Side-chain substitutions in an antibody Fv designed against alginate lyase

The starting design was an antibody Fv modelled against a mostly loop-built surface of alginate lyase, with VH making most of the contacts and VL resting alongside. Nothing was tested at the bench, so all structures and effects on binding are computed predictions.

Target sequence: MNFIVIVRNSEECEMALEMRESCERCAVSLTADGPASICSFECTFCPDCTAAMASACPNCGGELVVRPRRKVA

Starting design: VH: QVQLVQSGAEVKKPGASVKVSCKASGYTLEVLIMHWVRQAPGQGLEWMGYINLKYGTTKYNEKFKGKATMTSDTSASTAYMELSSLRSDDTAVYYCARDAPQFPYTMDYWGQGTTVTVSS VL: DIVMTQSPSTLSASVGDRVTITCKASQSIMKRLAWYQQKPGKAPKLLISDADNLESGVPSRFSGSGSGTEFTLTISSLQPDDFATYFCQQAFRLPVTFGQGTKLEIK

Predicted starting complex, target first:
């Protein structure tokens, strides 16, 4: 069985992950290649706040998972 | 046990400034956000802002931008709030309060309060 | 800013009564509501987090309920130590805002 894998380049991935630059609880700075956690609505938190909240998003009640790091210049 | 101990009462004249301290003890948490809340005589509670004691990051209630300056000394586990250009309507009790680790922006421990009186 | 409105402003009750205090938010805050007790000359004391989570060391006669825009604090059997002012507070969005308070007085 052959299937076609469509790989979108950066121009075709118009729904890119929002790489927020500060923790939404404590305002500490976050870098795109640094550690952060997100919920399914992309609320973004630093590692310290994520641990204190037991990996639960205070806004939606869902899980916080490690945000993929974005390679930067 | 967590304790928040604030500096003593202050009496000031209009135009002066005051710096209130809040020393935290009895904790081992990685996240330490300290809120400042004021209560004017006979009035309710009003949030002024917070400071992250580990990183020094702050958020201010827009009402108090330019009036309040929050700083910290992480090695001493102490938050400070300076009020500038004092007016008689700055007379209030000023509380520091710890941000609850599992319930963001809920304040689980409070300092005893610092009374600031501004009179001519 | 999210406006928090408590009712009643003053409540007179007797020891042993069941007491209910209501808090309304100007927009949905999900369950992100806290309740505090304050006695004259003292700092507020946290009673309840996230609408219905009783803080450690708070007597079980205190309970909270609600979600969205309407919340209640209930004291199932009023004790002498419970005469105080009670504040609700939304923890959903900055700036954090408090209700105006409910003074619970002995009848």
């Amino acid at each position: 069985m052959n299937f076609i894998v469509i790989v979108r380049n950066s121009e075709e991935c118009e729904m890119a992950l929002e790489m927020r630059e500060s923790c939404e609880r404590c305002a500490v700075s976050l870098t795109a290649d640094g550690p952060a956690s997100i919920c399914s609505f992309e609320c973004t938190f630093c590692p310290d706040c994520t641990a204190a909240m037991a990996s639960a998003c205070p806004n939606c009640g869902g899980e916080l998972v490690v945000r993929p790091r974005r390679k930067v210049a | 046990q967590v304790q928040l101990v604030q500096s003593g009462a202050e009496v000031k004249k209009p135009g002066a400034s005051v710096k209130v301290s809040c020393k935290a003890s009895g904790y081992t948490l990685e996240v330490l956000i300290m809120h400042w809340v004021r209560q004017a005589p006979g009035q309710g509670l009003e949030w002024m802002g917070y400071i992250n004691l580990k990183y020094g990051t702050t958020k201010y209630n827009e009402k108090f931008k330019g009036k309040a300056t929050m700083t910290s000394d992480t090695s001493a586990s102490t938050a400070y709030m300076e009020l500038s250009s004092l007016r008689s309507d700055d007379t209030a009790v000023y509380y520091c309060a710890r941000d609850a680790p599992q319930f963001p922006y809920t304040m689980d421990y409070w300092g005893q309060g610092t009374t600031v009186t501004v009179s001519s | 800013d999210i406006v928090m409105t408590q009712s009643p402003s003053t409540l007179s009750a007797s020891v042993g009564d069941r007491v209910t205090i209501t808090c309304k938010a100007s927009q949905s805050i999900m369950k992100r509501l806290a309740w505090y007790q304050q006695k004259p000359g003292k700092a507020p004391k946290l009673l309840i987090s996230d609408a219905d989570n009783l803080e450690s060391g708070v007597p079980s006669r205190f309970s909270g309920s609600g979600s969205g825009t309407e919340f209640t604090l209930t004291i199932s059997s009023l004790q002498p130590d419970d005469f105080a002012t009670y504040f609700c507070q939304q923890a959903f969005r900055l700036p954090v805002t408090f209700g105006q308070g409910t003074k619970l007085e002995i009848k």

Numbering is sequential along each chain. Binder residues carry the label VH or VL, and unlabelled residues belong to the target.

The interface centred on the target's Arg25, which formed a salt bridge with VH Asp99 and hydrogen bonds with the backbone of VH Ala100 and VH Pro101. Nearby, VH Lys54 paired with Asp48, while the first VL loop lay against Pro58 and Asn59. This Fv was the first working design, the one from which each mutant was made and against which it was judged.

The first mutant changed VH valine 31 to isoleucine, VH tyrosine 105 to phenylalanine, VL arginine 32 to leucine and VL phenylalanine 92 to leucine. The valine had touched Cys49 and Ala52, the tyrosine had hydrogen-bonded to the backbone of Glu24 and Arg25, the arginine had met Pro58, and the phenylalanine had grazed Asn59. The mutant ranked worse. It could not be placed reliably, so the missing tyrosine hydroxyl is only one possible cause.

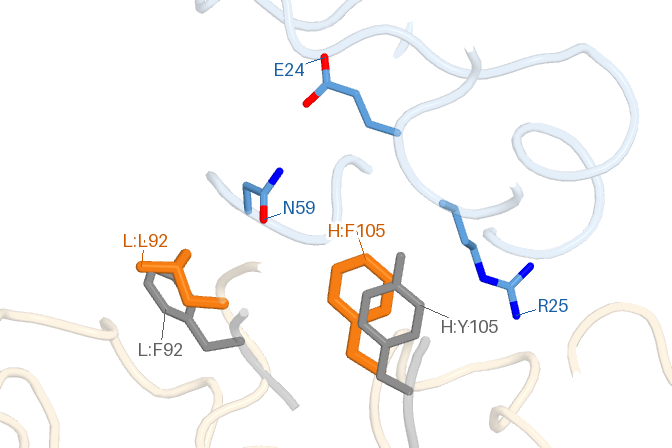
VH tyrosine 105 to phenylalanine and VL phenylalanine 92 to leucine, with old side chains gray, new ones orange, and target Glu24, Arg25 and Asn59 blue. Here and below, any dashes link polar atoms that lie close in one sampled model; the discussion ignores those that don't recur across predictions.

Next, VH tyrosine 105 to phenylalanine was combined with VH tyrosine 55 to methionine, VH aspartate 99 to serine and VH proline 104 to glutamate. VH Tyr55 had contacted Val28 and Asp48, and VH Pro104 had rested on Arg25, Met53 and Pro58. The calculation strongly disfavored this set. No dependable pose emerged, plausibly because Arg25 lost both its charge partner and its proline packing.

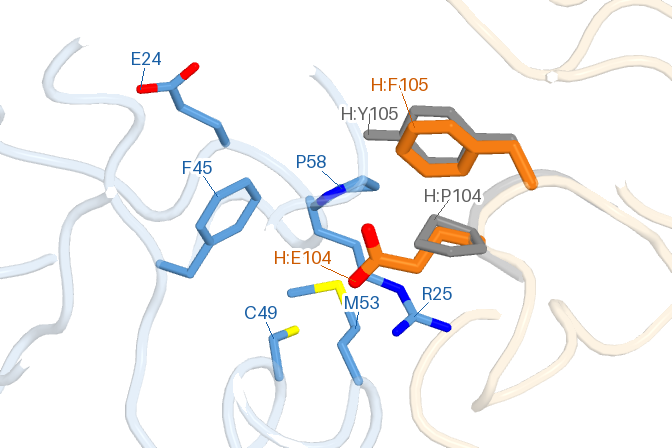
VH proline 104 to glutamate and VH tyrosine 105 to phenylalanine, overlaid on the earlier pose near Glu24, Arg25, Met53 and Pro58.

The third mutant carried VH threonine 57 to leucine, VL arginine 32 to methionine and VL phenylalanine 92 to asparagine. The threonine had hydrogen-bonded to the Cys26 backbone and touched Ala27. These substitutions were predicted to be harmful. With the pose uncertain, no contact could explain why.

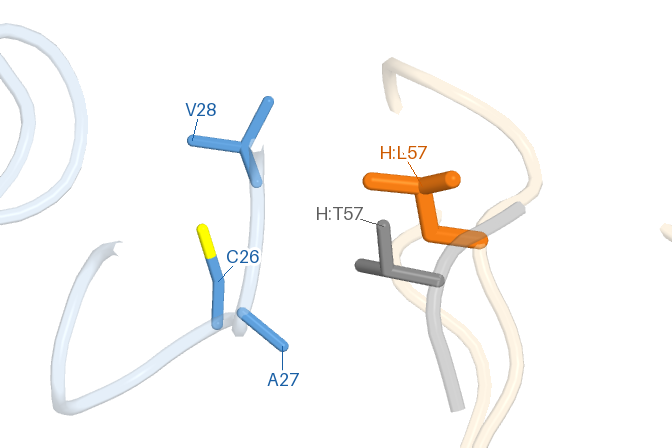
VH threonine 57 to leucine beside Cys26, Ala27 and Val28.

The fourth changed VH isoleucine 33 to asparagine, VL methionine 30 to phenylalanine and VL leucine 94 to asparagine. The isoleucine had lain against Arg25 and Cys26 and the methionine against Asn59, while the leucine had no lasting contact. This mutant ranked better and became the working design. VH Asn33 now hydrogen-bonded to the Arg25 backbone, whereas VL Phe30 only brushed Asn59. An amide probably suits exposed loop backbone better than a hydrocarbon does, although that substitution was not tested alone.

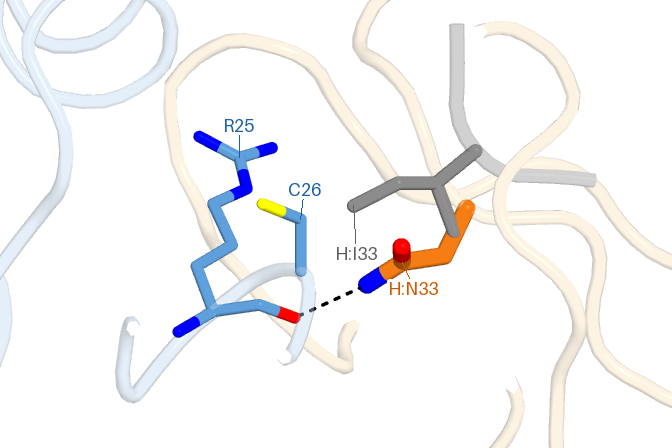
VH isoleucine 33 to asparagine beside Arg25 and Cys26.

VH tyrosine 50 to leucine was then paired with VH proline 101 to glutamate. Both old residues had hydrogen-bonded to Arg25, and the tyrosine had also covered Cys26. The pair was computed to be unfavorable. The new residues scarcely reached the target, and Arg25 lost its bonds to VH Asp99 and VH Ala100, suggesting that its whole pocket had loosened.

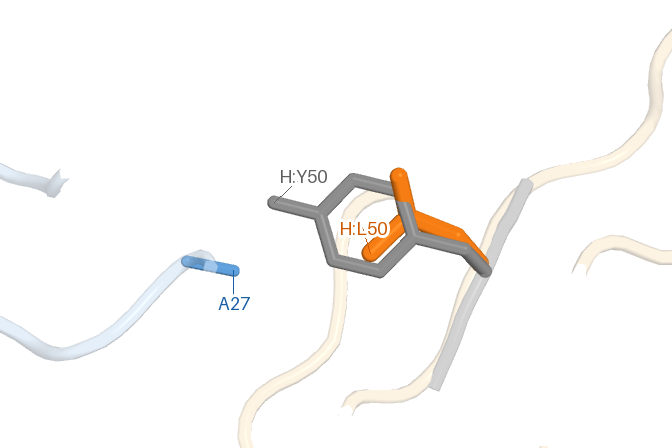
VH tyrosine 50 to leucine near Ala27, with the old binder overlaid on the new pose.

The sixth mutant changed VH proline 101 to alanine and VH proline 104 to alanine, both at contacts with Arg25. It ranked far worse. No reliable pose was found. Alanine keeps the backbone carbonyl, so the prolines may have mattered for their ring packing or for stiffening the loop.

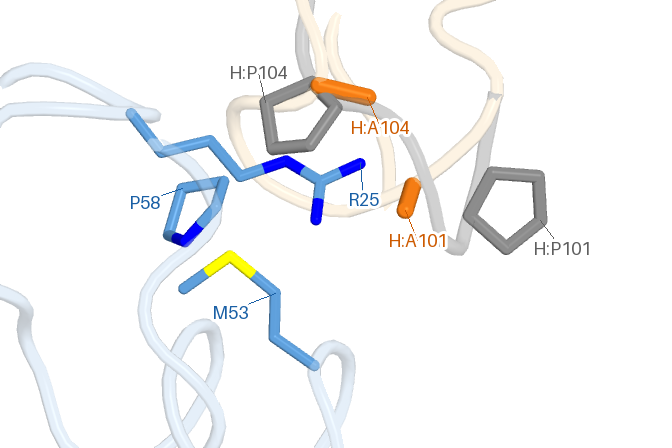
VH prolines 101 and 104 to alanine, overlaid on the earlier pose near Arg25, Met53 and Pro58.

The seventh combined VH tyrosine 50 to arginine, VH threonine 57 to valine and VH aspartate 99 to asparagine, replacing polar partners of Arg25 and Cys26. It was markedly inferior by the score. Its placement was uncertain, but removing a negative charge and adding a positive one near Arg25 would be expected to repel that residue.

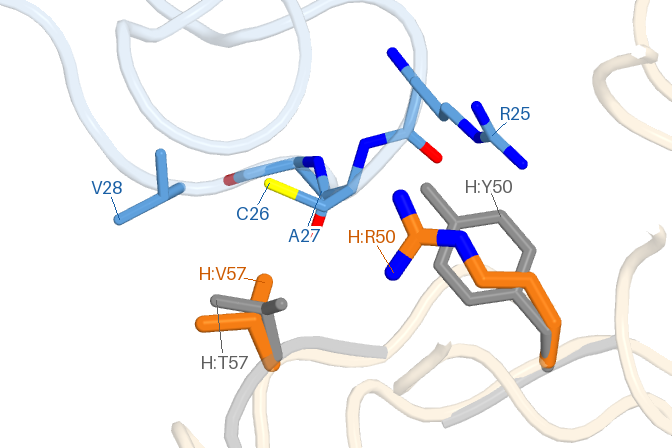
VH tyrosine 50 to arginine and VH threonine 57 to valine, overlaid on the earlier pose along Arg25 to Val28.

In the eighth, VH aspartate 99 to glutamate accompanied VH tyrosine 105 to histidine. The old residues had held the Arg25 side chain and the backbone of Glu24 and Arg25, respectively. The calculation favored this pair, and both were carried forward. VH Glu99 kept the salt bridge, and VH His105 kept a hydrogen bond to the Arg25 backbone. The longer acid may reach the arginine more easily, and histidine, unlike phenylalanine, preserves a hydrogen-bonding group.

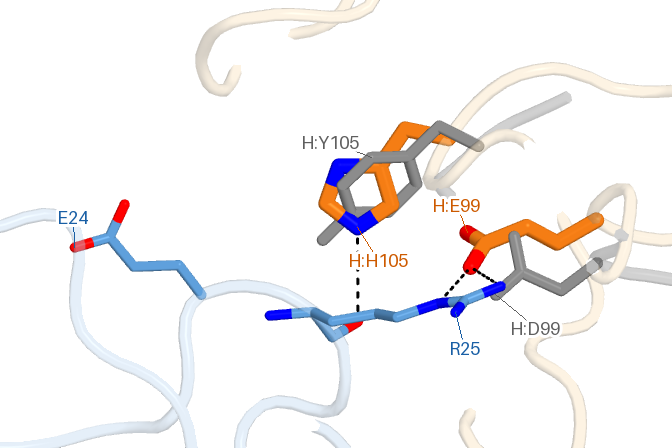
VH aspartate 99 to glutamate and VH tyrosine 105 to histidine beside Glu24 and Arg25.

The ninth mutant changed VH leucine 29 to phenylalanine, VH valine 31 to serine and VH threonine 57 to alanine. Only the threonine had been in steady contact, with Cys26, Ala27 and Val28. The set was predicted to be harmless but offered no clear gain, and it was not kept. VH Ala57 still touched Ala27 and Val28, and VH Tyr50 gained a hydrogen bond to the Ala27 backbone, perhaps offsetting the one lost to Cys26.

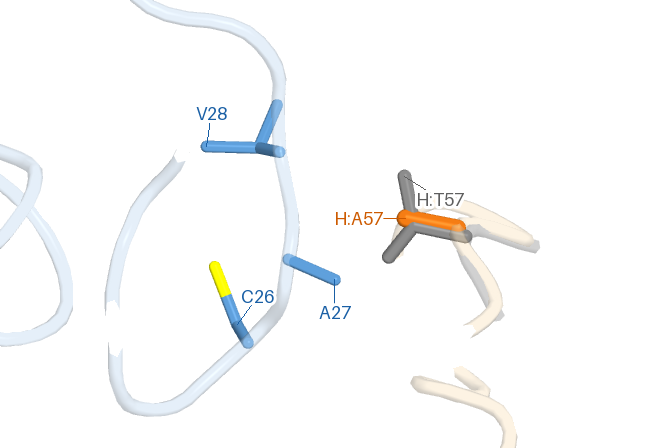
VH threonine 57 to alanine beside Cys26, Ala27 and Val28.

VH threonine 57 to alanine recurred with VH leucine 53 to proline, VH tyrosine 55 to histidine and VH glycine 56 to aspartate. The tyrosine had touched Cys26 and Val28 and hydrogen-bonded to Asp48; the leucine and glycine had no stable partners. Superior by the score, this mutant became the working design. VH His55 retained Val28 and Asp48, VH Ala57 touched Ala27, and VH Tyr50 and VH His105 gained bonds to the backbone of Ala27 and Glu24, respectively. A better loop shape may be responsible, but no single substitution can be credited.

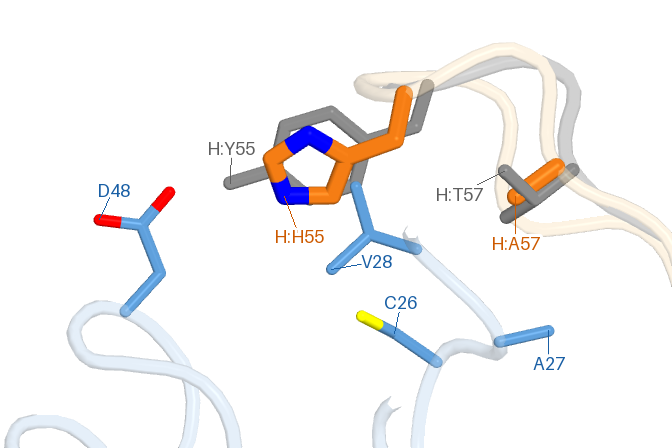
VH tyrosine 55 to histidine and VH threonine 57 to alanine near Cys26, Ala27, Val28 and Asp48.

The eleventh carried VH tyrosine 50 to valine, VH alanine 100 to glycine, VH proline 104 to serine and VL phenylalanine 30 to asparagine. All three VH residues had contacted Arg25, and the phenylalanine had settled against Phe41, Asn59 and Cys60. The result was computed to be highly unfavorable. VL Asn30 bonded to the Asn59 backbone, but the new VH residues made no steady contact, and the salt bridges to Arg25 and Asp48 vanished. The smaller side chains probably left the central loop unsupported.

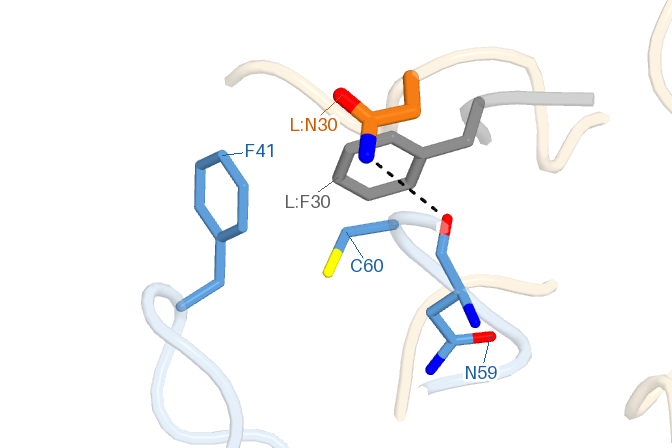
VL phenylalanine 30 to asparagine beside Phe41, Asn59 and Cys60.

The twelfth changed VH asparagine 33 to isoleucine and VH glutamate 99 to aspartate, returning two partners of Arg25 to their starting identities. The calculation disfavored it. VH Ile33 merely touched Cys26, VH Asp99 formed no salt bridge, and VH Tyr50 lost its hydrogen bonds. This supports the value of the amide and the longer acid without separating their effects.

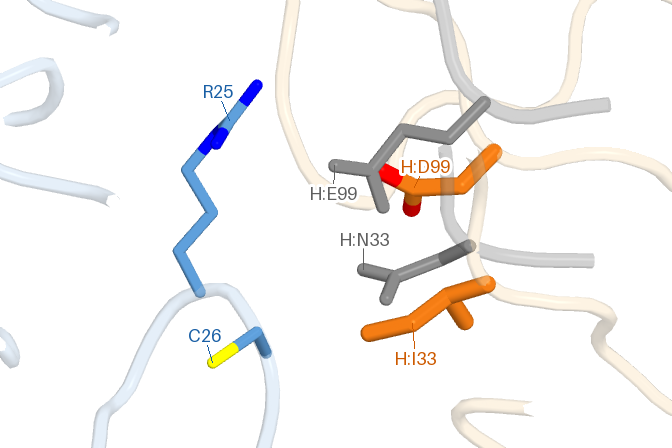
VH asparagine 33 to isoleucine and VH glutamate 99 to aspartate beside Arg25 and Cys26.

The thirteenth changed VH glutamine 102 to isoleucine and VL proline 95 to threonine, at positions without steady target contact. The pair was predicted to be helpful and entered the working design. Neither new residue engaged the target, but VL Arg93 gained contacts with Cys43 and Asn59 and VH Tyr50 packed against Arg25, while VH His55 and VH His105 each lost a hydrogen bond. The effect was presumably indirect, perhaps through a shift in the VL loop.

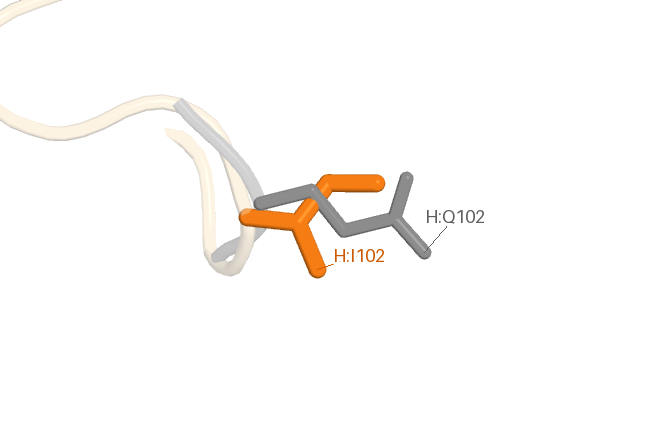
VH glutamine 102 to isoleucine, with no target residue near enough to draw.

VH tyrosine 50 to arginine was next paired with VL arginine 93 to histidine. The tyrosine had spanned Arg25 to Ala27; the arginine had formed a salt bridge with Glu24, contacted Cys43 and Asn59, and sat near the like-charged Arg20. This mutant ranked worse. VH Arg50 hydrogen-bonded to the backbone of Glu24 and Arg25 without the ring's packing, and VL His93 traded the salt bridge for a hydrogen bond. Those losses may have outweighed any relief of repulsion.

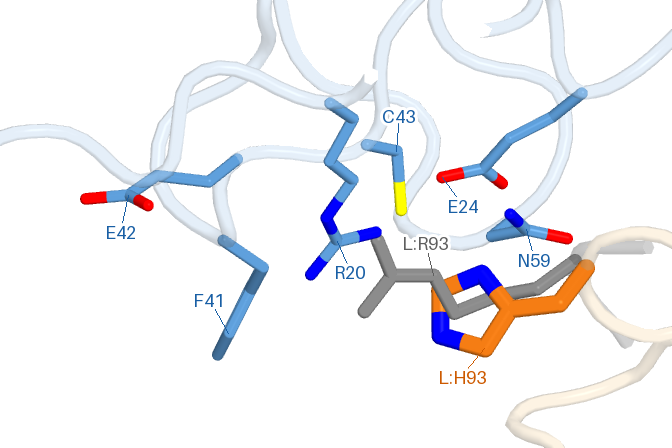
VL arginine 93 to histidine near Arg20, Glu24, Cys43 and Asn59.

The fifteenth changed VH glutamate 99 to tyrosine and VL phenylalanine 92 to serine, which had contacted Arg25 and Asn59, respectively. It was predicted to be very harmful. No trustworthy pose resulted, but a bulky neutral ring would be a poor replacement for the charge partner of Arg25.

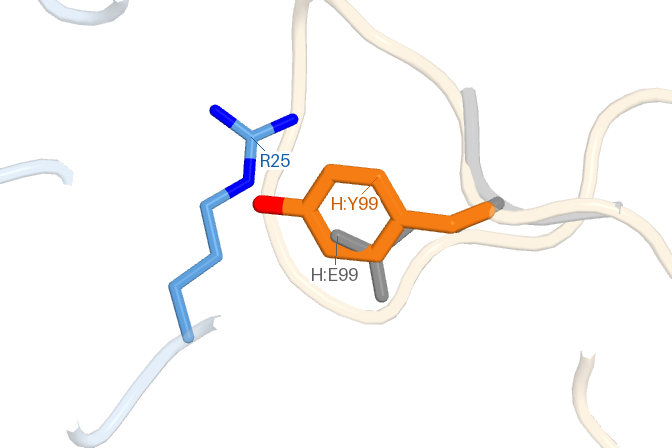
VH glutamate 99 to tyrosine, overlaid on the earlier pose beside Arg25.

The best design was therefore the thirteenth mutant, which ranked far better than the start. It carried VH Asn33, Pro53, His55, Asp56, Ala57, Glu99, Ile102 and His105, together with VL Phe30, Asn94 and Thr95.

Final design: VH: QVQLVQSGAEVKKPGASVKVSCKASGYTLEVLNMHWVRQAPGQGLEWMGYINPKHDATKYNEKFKGKATMTSDTSASTAYMELSSLRSDDTAVYYCAREAPIFPHTMDYWGQGTTVTVSS VL: DIVMTQSPSTLSASVGDRVTITCKASQSIFKRLAWYQQKPGKAPKLLISDADNLESGVPSRFSGSGSGTEFTLTISSLQPDDFATYFCQQAFRNTVTFGQGTKLEIK

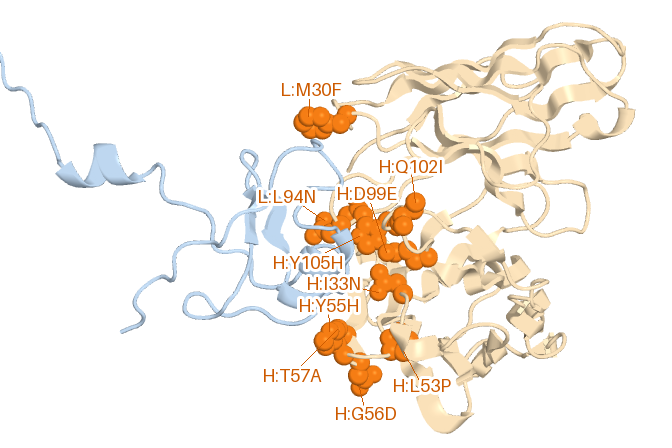
The final complex, with the target pale blue, the binder pale orange, and side chains that differ from the start as orange spheres.

The predictions favor a binder that encloses Arg25 and hydrogen-bonds to the backbone around it. That means an acid at VH 99, preferably glutamate, an amide at VH 33, tyrosine at VH 50, a polar ring at VH 105, and prolines at VH 101 and 104. Around this core, the favored design pairs VH Lys54 with Asp48 and VL Arg93 with Glu24, keeps VH 57 small, and covers Asn59 and its neighbours with VL Phe30, VL Arg32 and VL Phe92. Because substitutions always came in groups, each preference is an inference. The calculations argue most consistently against neutralizing VH 99, removing the ring at VH 50, or replacing the prolines beside Arg25.